A nanobody against a DUF2141 domain protein from Salinimicrobium

The chemical problem at this site on the Salinimicrobium DUF2141 domain-containing protein is how to grip a surface made mostly of loops. Glycines, prolines and exposed backbone lie among lysines and patches of methionine and aromatic side chains, so a binder has to cover greasy surface while satisfying the polar groups beside it.

Target sequence: MKNLIYLAFLFLSLGSQAQSADLSVEVSNVSGTKGIVIFSLFNKKNFMGPSPLSSLRAKIKDGLASASFKDLKPGEYGVIALHDKNENGKMDYSVQGMPLEDYGVSNNTLTFGPPQWEDAAFIIESKDKELKIRF

Starting nanobody (VHH): QVKLQESGGGLVQPGESLTLSCAVSVRIFSYYYLGWYRQAPGKQREMVASISSNGITDYLDSVKGRFTVSRDNTKNTVKLQMNSLKPEDTAIYYCNAYLPFGPPDGDYWGQGTQVTVSS

Here is the predicted structure of the unmutated complex.
């Protein structure tokens, strides 16, 4: 009995082998050639906050911008893509407080109001993953 | 113009509770990522609690289970319930409102409210 329980614990601990995976992200409908695209990677607790897990800048070529987040641990993530037209590293807002720049969300779910984690979340496991985000 | 006004600070004994409140005068409050930060004398300002536009919370490890952050999108307020207060919680507490993709340290801060826990 003890040995069988001990072996079951060993198998459970081995079954969750920590691997890393790369996440490729792409926007293919960027308007114009001005600026860059910023891809920001989040977990649930920091979604849309000031401290993303990682941010990558991508040049725009023929309406396309892409980047790769390397060595991600298994877990839930969300990605926001922002067309930073004036390269100031942030979203520009009007004097009335409305966003002035294009952005997209992982899974491409359209919502009224701010992006929701439940709609943006995706799972990274052991395989590399590709996301196509639309503006 | 954005204005943040904290209230609810004061002097308390160890083990007691305080509720901090922050009124945030902004147009699209529901978009803001809100937080409470604190700064003790001679220390760097640190995040204590945050709450996303989706209501998802995060906490400094040392306050987990004792502090609760909440927001009311109809009253444009964010609150910090602080239970089981300890002398090490003594600090000026600042309300912060961050508009997504703004500067890392946020654009909008309150003036702060003093919390003092007797030793």
């Amino acid at each position: 009995m003890k040995n069988l329980i001990y072996l079951a614990f060993l198998f459970l601990s081995l079954g969750s082998q920590a691997q890393s995976a790369d996440l490729s992200v792409e926007v293919s409908n960027v308007s114009g050639t001005k600026g860059i695209v910023i891809f920001s990677l989040f977990n649930k607790k920091n979604f849309m906050g000031p401290s993303p897990l990682s941010s990558l800048r991508a040049k725009i070529k023929d309406g396309l911008a892409s980047a790769s987040f390397k060595d991600l641990k298994p877990g839930e993530y969300g990605v926001i893509a922002l067309h930073d037209k004036n390269e100031n590293g942030k979203m520009d807002y009007s004097v009335q407080g409305m966003p002035l720049e294009d952005y997209g969300v992982s899974n491409n779910t359209l919502t009224f109001g701010p992006p929701q984690w439940e709609d943006a979340a995706f799972i990274i496991e052991s395989k590399d993953k590709e996301l196509k985000i639309r503006f | 113009q954005v204005k943040l006004q904290e209230s609810g600070g004061g002097l308390v004994q160890p083990g007691e509770s305080l509720t901090l409140s922050c009124a945030v005068s902004v147009r699209i409050f529901s978009y803001y990522y809100l937080g409470w930060y604190r700064q003790a004398p001679g220390k760097q300002r640190e995040m204590v609690a945050s709450i996303s536009s989706n209501g998802i919370t995060d906490y400094l490890d040392s306050v987990k289970g004792r502090f609760t952050v909440s927001r009311d999108n109809t009253k444009n307020t964010v609150k910090l319930q602080m239970n089981s207060l300890k002398p090490e919680d003594t600090a000026i507490y600042y309300c912060n409102a961050y508009l997504p993709f703004g500067p890392p340290d946020g654009d909008y801060w309150g003036q702060g409210t003093q919390v003092t826990v007797s030793s």

Nothing here has been assayed: all structures and effects on binding are model predictions. Numbering is sequential along each chain, without an antibody scheme. Replacements are always in the binder, and each candidate is compared with the parent sequence, the best design up to that point.

1. The first candidate is N54->H + P100->A. In CDR2, N54 hydrogen-bonds to target Q116 and the backbone of P115 and W117; in CDR3, P100 rests on target M48 and makes a backbone hydrogen bond to Y93. In silico, the pair should leave affinity about the same, and the parent stays. H54 keeps only packing against Q116, and A100 hardly reaches M48. Binder F101 gains contact with target Y103, which may offset some of the loss.

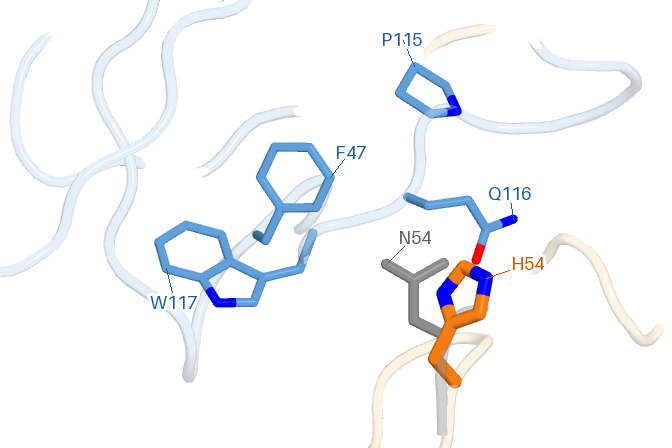
N54->H near target P115, Q116 and W117, with the old side chain gray, the new one orange and target residues blue, as in all close-ups. Here and below, any dashes link polar atoms that lie close in one sampled model; some don't hold up in repeat predictions, and the text doesn't count them.

2. Next is Y31->R + N54->T. Y31, in CDR1, lies against target G113 and P114, adjoining the stretch that N54 hydrogen-bonds. Modeling suggests that the pair loosens binding, and it is dropped. No reliable pose emerges. Changing both residues that hold this target segment may be too much, but their effects cannot be separated.

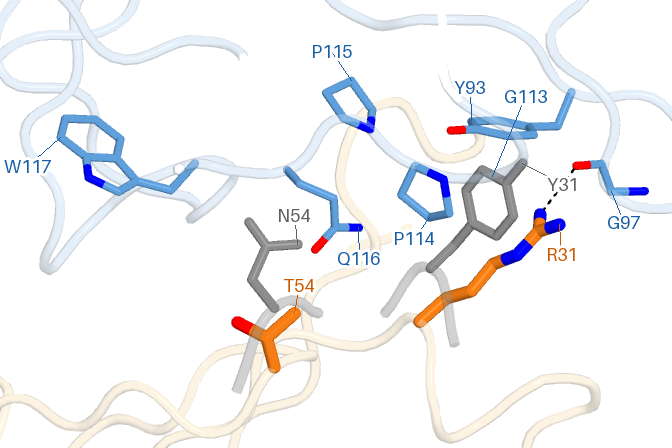
Y31->R + N54->T near target G113, P114, P115, Q116 and W117.

3. Y31->D + P100->W changes the ring on target G113 and P114 and the proline on target M48. The predicted change in binding is a decrease, so the parent stands. Again the binder cannot be placed with confidence. Aspartate is plausibly a poor partner for a proline surface, and tryptophan may be awkward at 100; either could be responsible.

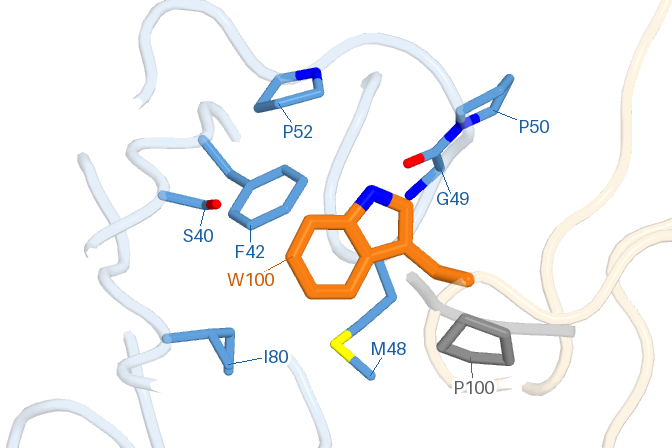
P100->W near target S40, F42, M48 and I80.

4. Y31->W + P100->R revisits those positions, again replacing the contacts with target G113, P114, M48 and Y93. Introducing the pair is predicted to raise affinity greatly, and this becomes the parent sequence. W31 keeps the tyrosine's contacts and extends to target P99 and P115. R100 lies along target F42 and M48 and hydrogen-bonds to the G49 backbone, while binder R27 loses target Q96. A broad indole suits proline rings, and arginine offers a greasy stem with a polar tip, so both may contribute.

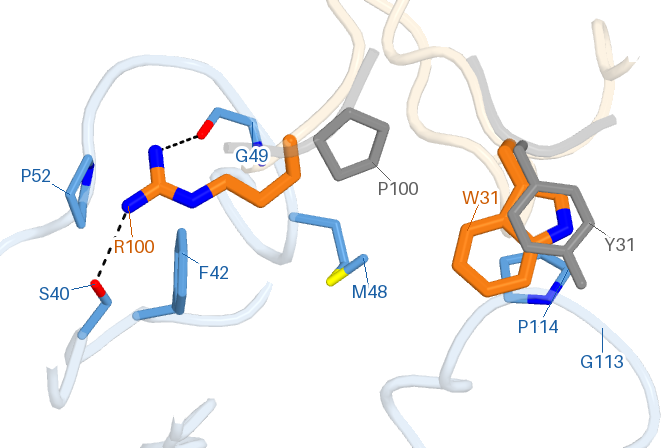
Y31->W + P100->R near target F42, M48, G49, G113 and P114.

5. In S52->A + Y98->N, the serine only grazes target F47, whereas the CDR3 tyrosine sits on target G49 and P50. This candidate's affinity is estimated to be far below the parent's, and it is discarded. With no trustworthy pose to inspect, I suspect the loss of the ring over the glycine-proline pair, although S52 could matter for the shape of CDR2.

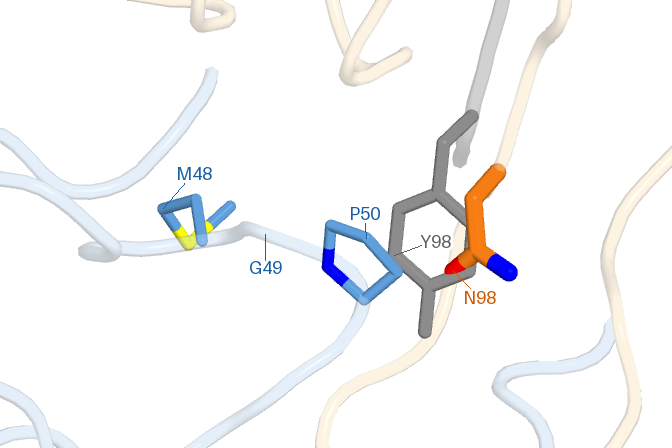
Y98->N near target M48, G49 and P50.

6. I56->F + P104->T changes an isoleucine lying against target K44 and W117 and a proline that just brushes target K90. In silico, affinity should rise, and both replacements are carried forward. F56 keeps the same partners, and T104 lightly touches target Y93. A phenyl ring may fit better between a lysine stem and an indole. The contacts alone do not explain the gain, since binder W31 loses target P99 and P115, and binder S53 loses P114.

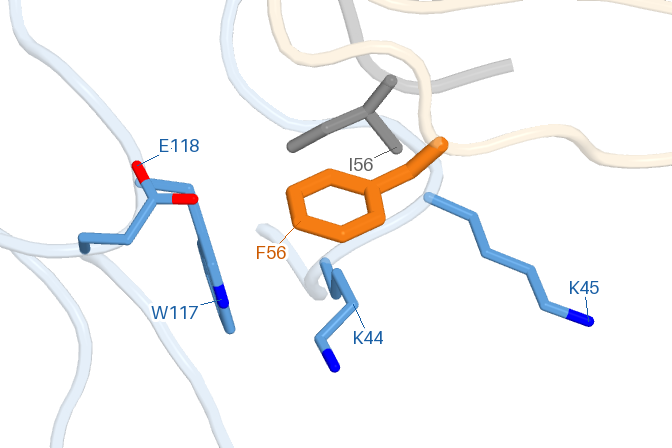
I56->F near target K44, K45, W117 and E118.

7. The next candidate is D58->E + G102->D. D58 forms a salt bridge with target K45, and G102 makes a backbone hydrogen bond to target Y93. The modeled complex points to looser binding, so the parent is kept. E58 still touches K45 but no longer forms the bridge; D102 preserves the backbone bond. Binder N54 also loses its bond to the target W117 backbone. The extra methylene at 58 may misplace the charge, though D102 could share the cost.

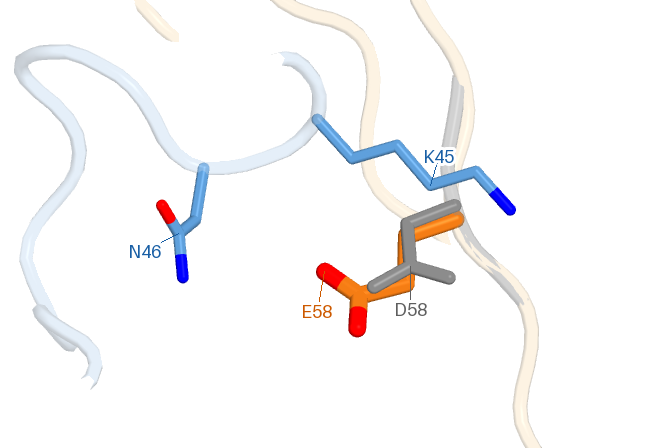
D58->E near target K45 and N46.

8. F56->Q + Y98->W replaces the rings on target K44 and W117 and on target G49 and P50. The prediction is a large decrease in binding, and neither is retained. The binder shifts: Q56 meets target E118 instead, and W98 hydrogen-bonds to the target M48 backbone but leaves P50. Binder Y33 loses its hold on target K45, N46 and G49. New contacts elsewhere apparently cannot repay the disturbance around this loop.

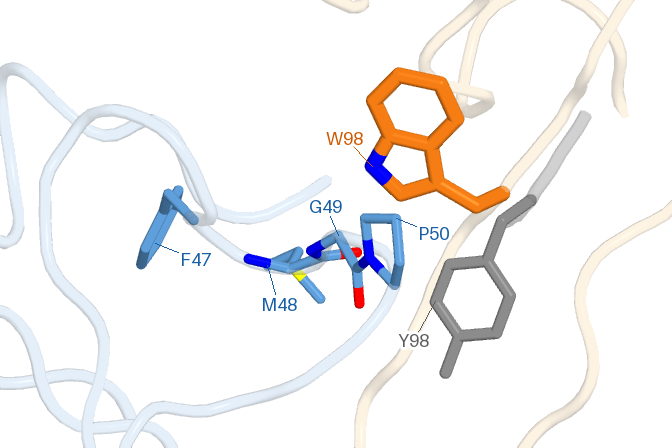
Y98->W near target F47, M48, G49 and P50.

9. I28->M + T104->P alters a CDR1 residue that has no consistent target contact in the parent, and restores proline where threonine skims target Y93. Introducing both is expected to keep affinity about level, leaving the parent in place. In a shifted pose, M28 reaches target G97 and P104 makes a backbone hydrogen bond to target K90, while binder G102 loses its bond to Y93. This looks like an even exchange of peripheral contacts.

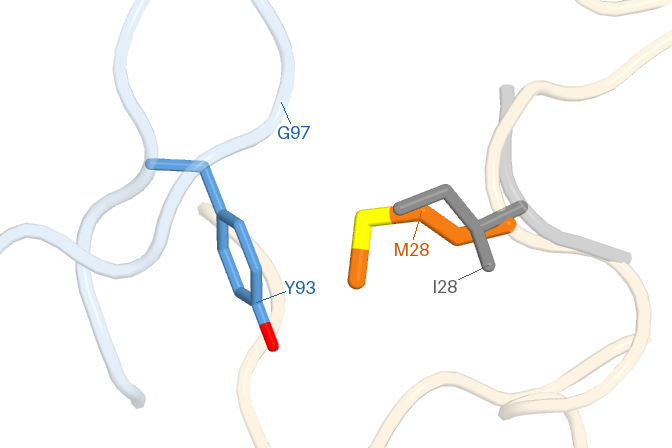
I28->M near target Y93 and G97, with the old binder laid onto the new pose.

10. S52->E + P103->W replaces residues that make only glancing contact, with target K45 and Y93 respectively. Estimated affinity is much lower than the parent's, and the candidate is set aside. It yields no dependable pose, and such faint original contacts do not explain why. Both positions may help shape their loops or have little room to spare.

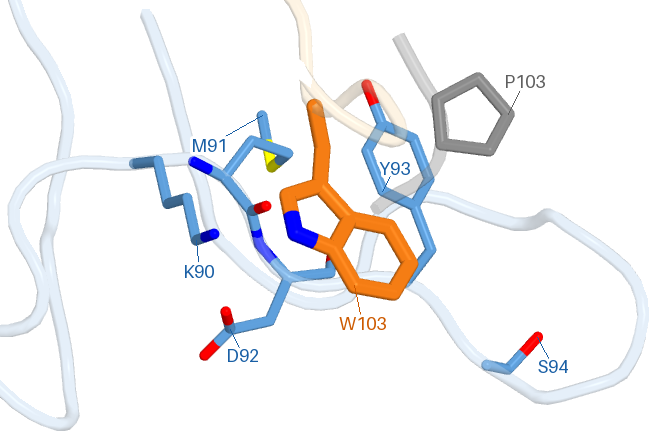
P103->W near target K90, M91, D92 and Y93, with the variant laid onto the earlier design's pose.

11. W31->R + R100->H changes the indole on target G113 and P114 and the arginine on target F42, M48 and G49. In silico, this should lower affinity, so the parent remains. R31 hydrogen-bonds to the backbone of target F112 and P114, and H100 bonds to target S40 while packing on F42, M48 and P52. However, binder Y33 loses target K45 and N46, and binder N54 loses its bond to Q116. The new polar contacts may come at the expense of established ones.

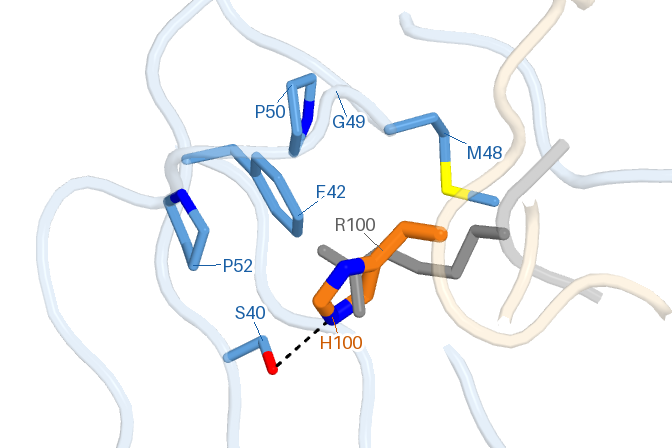
R100->H near target S40, F42, M48 and P52.

12. In Y33->L + N54->L, the tyrosine hydrogen-bonds to the target K45 backbone and covers N46, G49 and P50; the asparagine bonds to target Q116 and the W117 backbone. Modeling suggests much looser binding, and the pair is dropped. No credible pose is found. Leucine side chains cannot supply these hydrogen bonds. Since H54 was tolerated in candidate 1, Y33 may be the greater loss, but that is not tested alone.

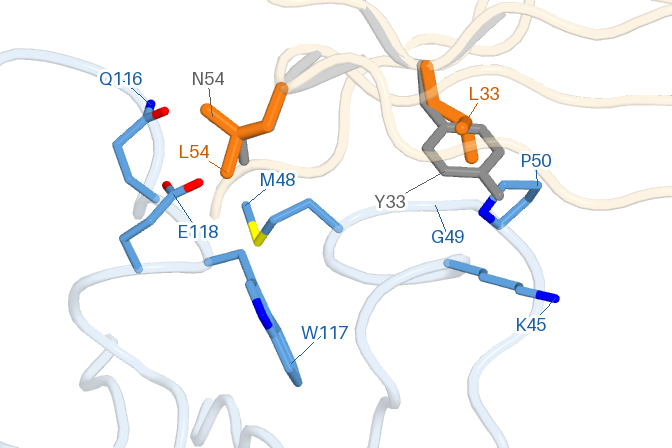
Y33->L + N54->L near target K45, G49, P50, Q116 and W117, with the variant laid onto the earlier design's pose.

13. D58->Y + Y98->P replaces the salt-bridge partner of target K45 and the ring over target G49 and P50. The computed change in binding is a steep decrease, and the parent is unchanged. The complex has no well-defined arrangement. The charge pair is no longer possible, and proline may also distort the base of CDR3.

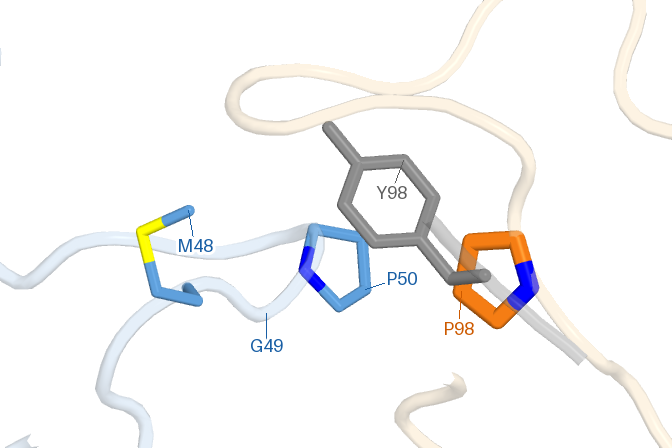
Y98->P near target M48, G49 and P50, with the variant laid onto the earlier design's pose.

14. Y98->F + R100->K makes conservative changes to the residues on target G49 and P50 and on target F42, M48 and G49. Introducing them is predicted to lower affinity, so neither is kept. F98 preserves the tyrosine's packing, but K100 touches only M48, without F42 or the G49 hydrogen bond. Positive charge alone therefore seems insufficient at 100, though the missing hydroxyl at 98 could also count.

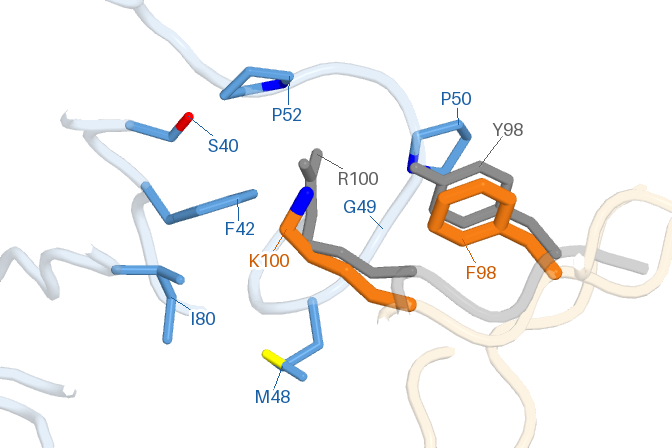
Y98->F + R100->K near target F42, M48, G49 and P50.

15. Y98->I + R100->Y changes the same residues, which together cover target F42, M48, G49 and P50. Affinity is estimated to be far below that of the parent, which stays. The pose moves, I98 retains only P50, and Y100 also settles on P50, hydrogen-bonding to its backbone. Binder Y33 again loses target K45 and N46. Without a flat ring at 98, the binder may sit differently on this loop.

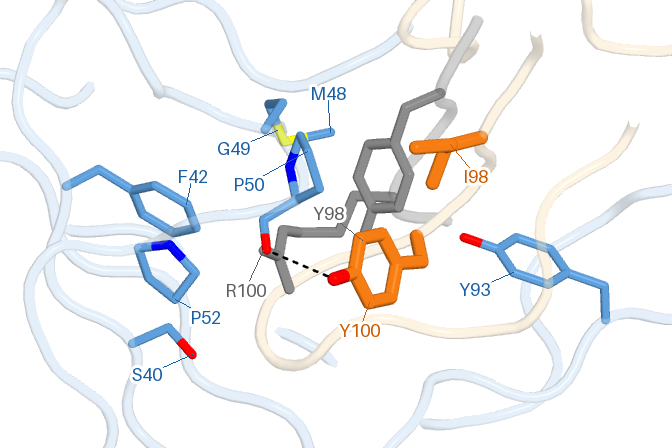
Y98->I + R100->Y near target F42, M48, G49 and P50.

16. R100->Y + G102->K replaces the arginine on target F42, M48 and G49 and the glycine whose backbone bonds to target Y93. In silico, the pair should raise affinity, and it becomes the parent sequence. Y100 now hydrogen-bonds to target S40 and packs against F42, M48 and I80. K102 keeps the backbone bond and adds packing on Y93. Binder W31 gains target M98 and P99, although binder N54 loses its bond to Q116. The contrast with candidate 15 suggests that Y100 depends on its neighbors, Y98, K102 or both, to reach this hydrophobic patch.

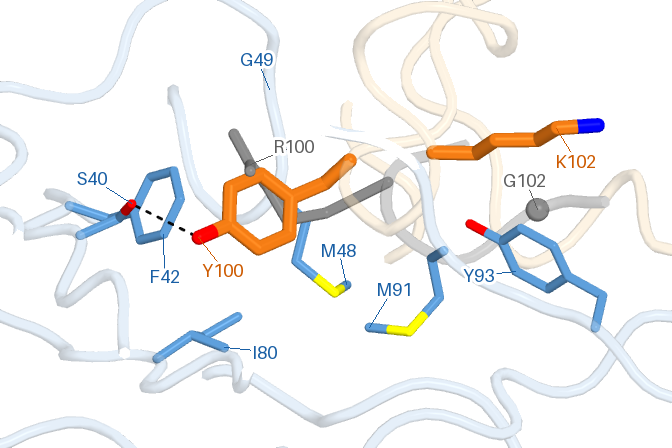
R100->Y + G102->K near target S40, F42, M48, I80 and Y93.

Candidate 16 is the best design overall, carrying Y31->W + I56->F + P100->Y + G102->K + P104->T. It is predicted to bind far better than the starting nanobody, with a confidently modeled interface.

Final sequence: QVKLQESGGGLVQPGESLTLSCAVSVRIFSWYYLGWYRQAPGKQREMVASISSNGFTDYLDSVKGRFTVSRDNTKNTVKLQMNSLKPEDTAIYYCNAYLYFKPTDGDYWGQGTQVTVSS

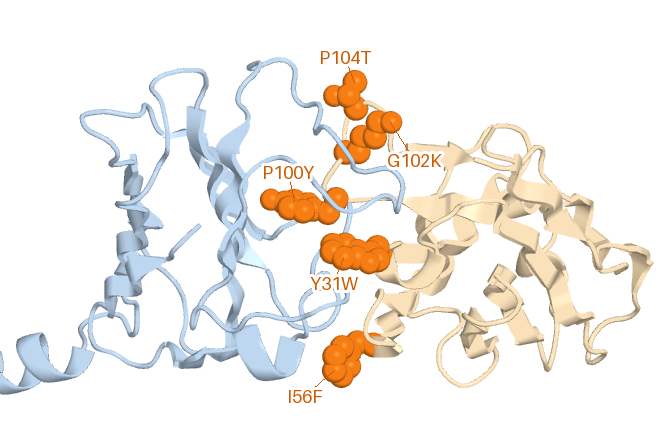
The final complex, with the target pale blue, the binder pale orange and side chains that differ from the start shown as orange spheres.

For this target, the predictions favor aromatic side chains laid over the glycine- and proline-rich loops: binder W31 on target P99 and G113 to P115, and binder Y33 and Y98 on target G49 and P50, with Y33 also bonding to the K45 backbone. Binder Y100 and F101 cover the hydrophobic patch around target M48 and I80, where Y100 finds a polar partner in S40. At the margins, the models favor binder F56 against target K44 and W117, a short acid at 58 for target K45, and K102 along target Y93. Binder N54 supplies backbone hydrogen bonds near target W117, though histidine appears tolerable.

The predictions argue against charged residues at binder position 31, bulky replacements at 52 and 103, and anything that pulls Y33 off its loop. Y98 is best left alone, since every candidate that changes it is predicted to bind less well. All replacements came in pairs, so these preferences for individual positions remain inferences.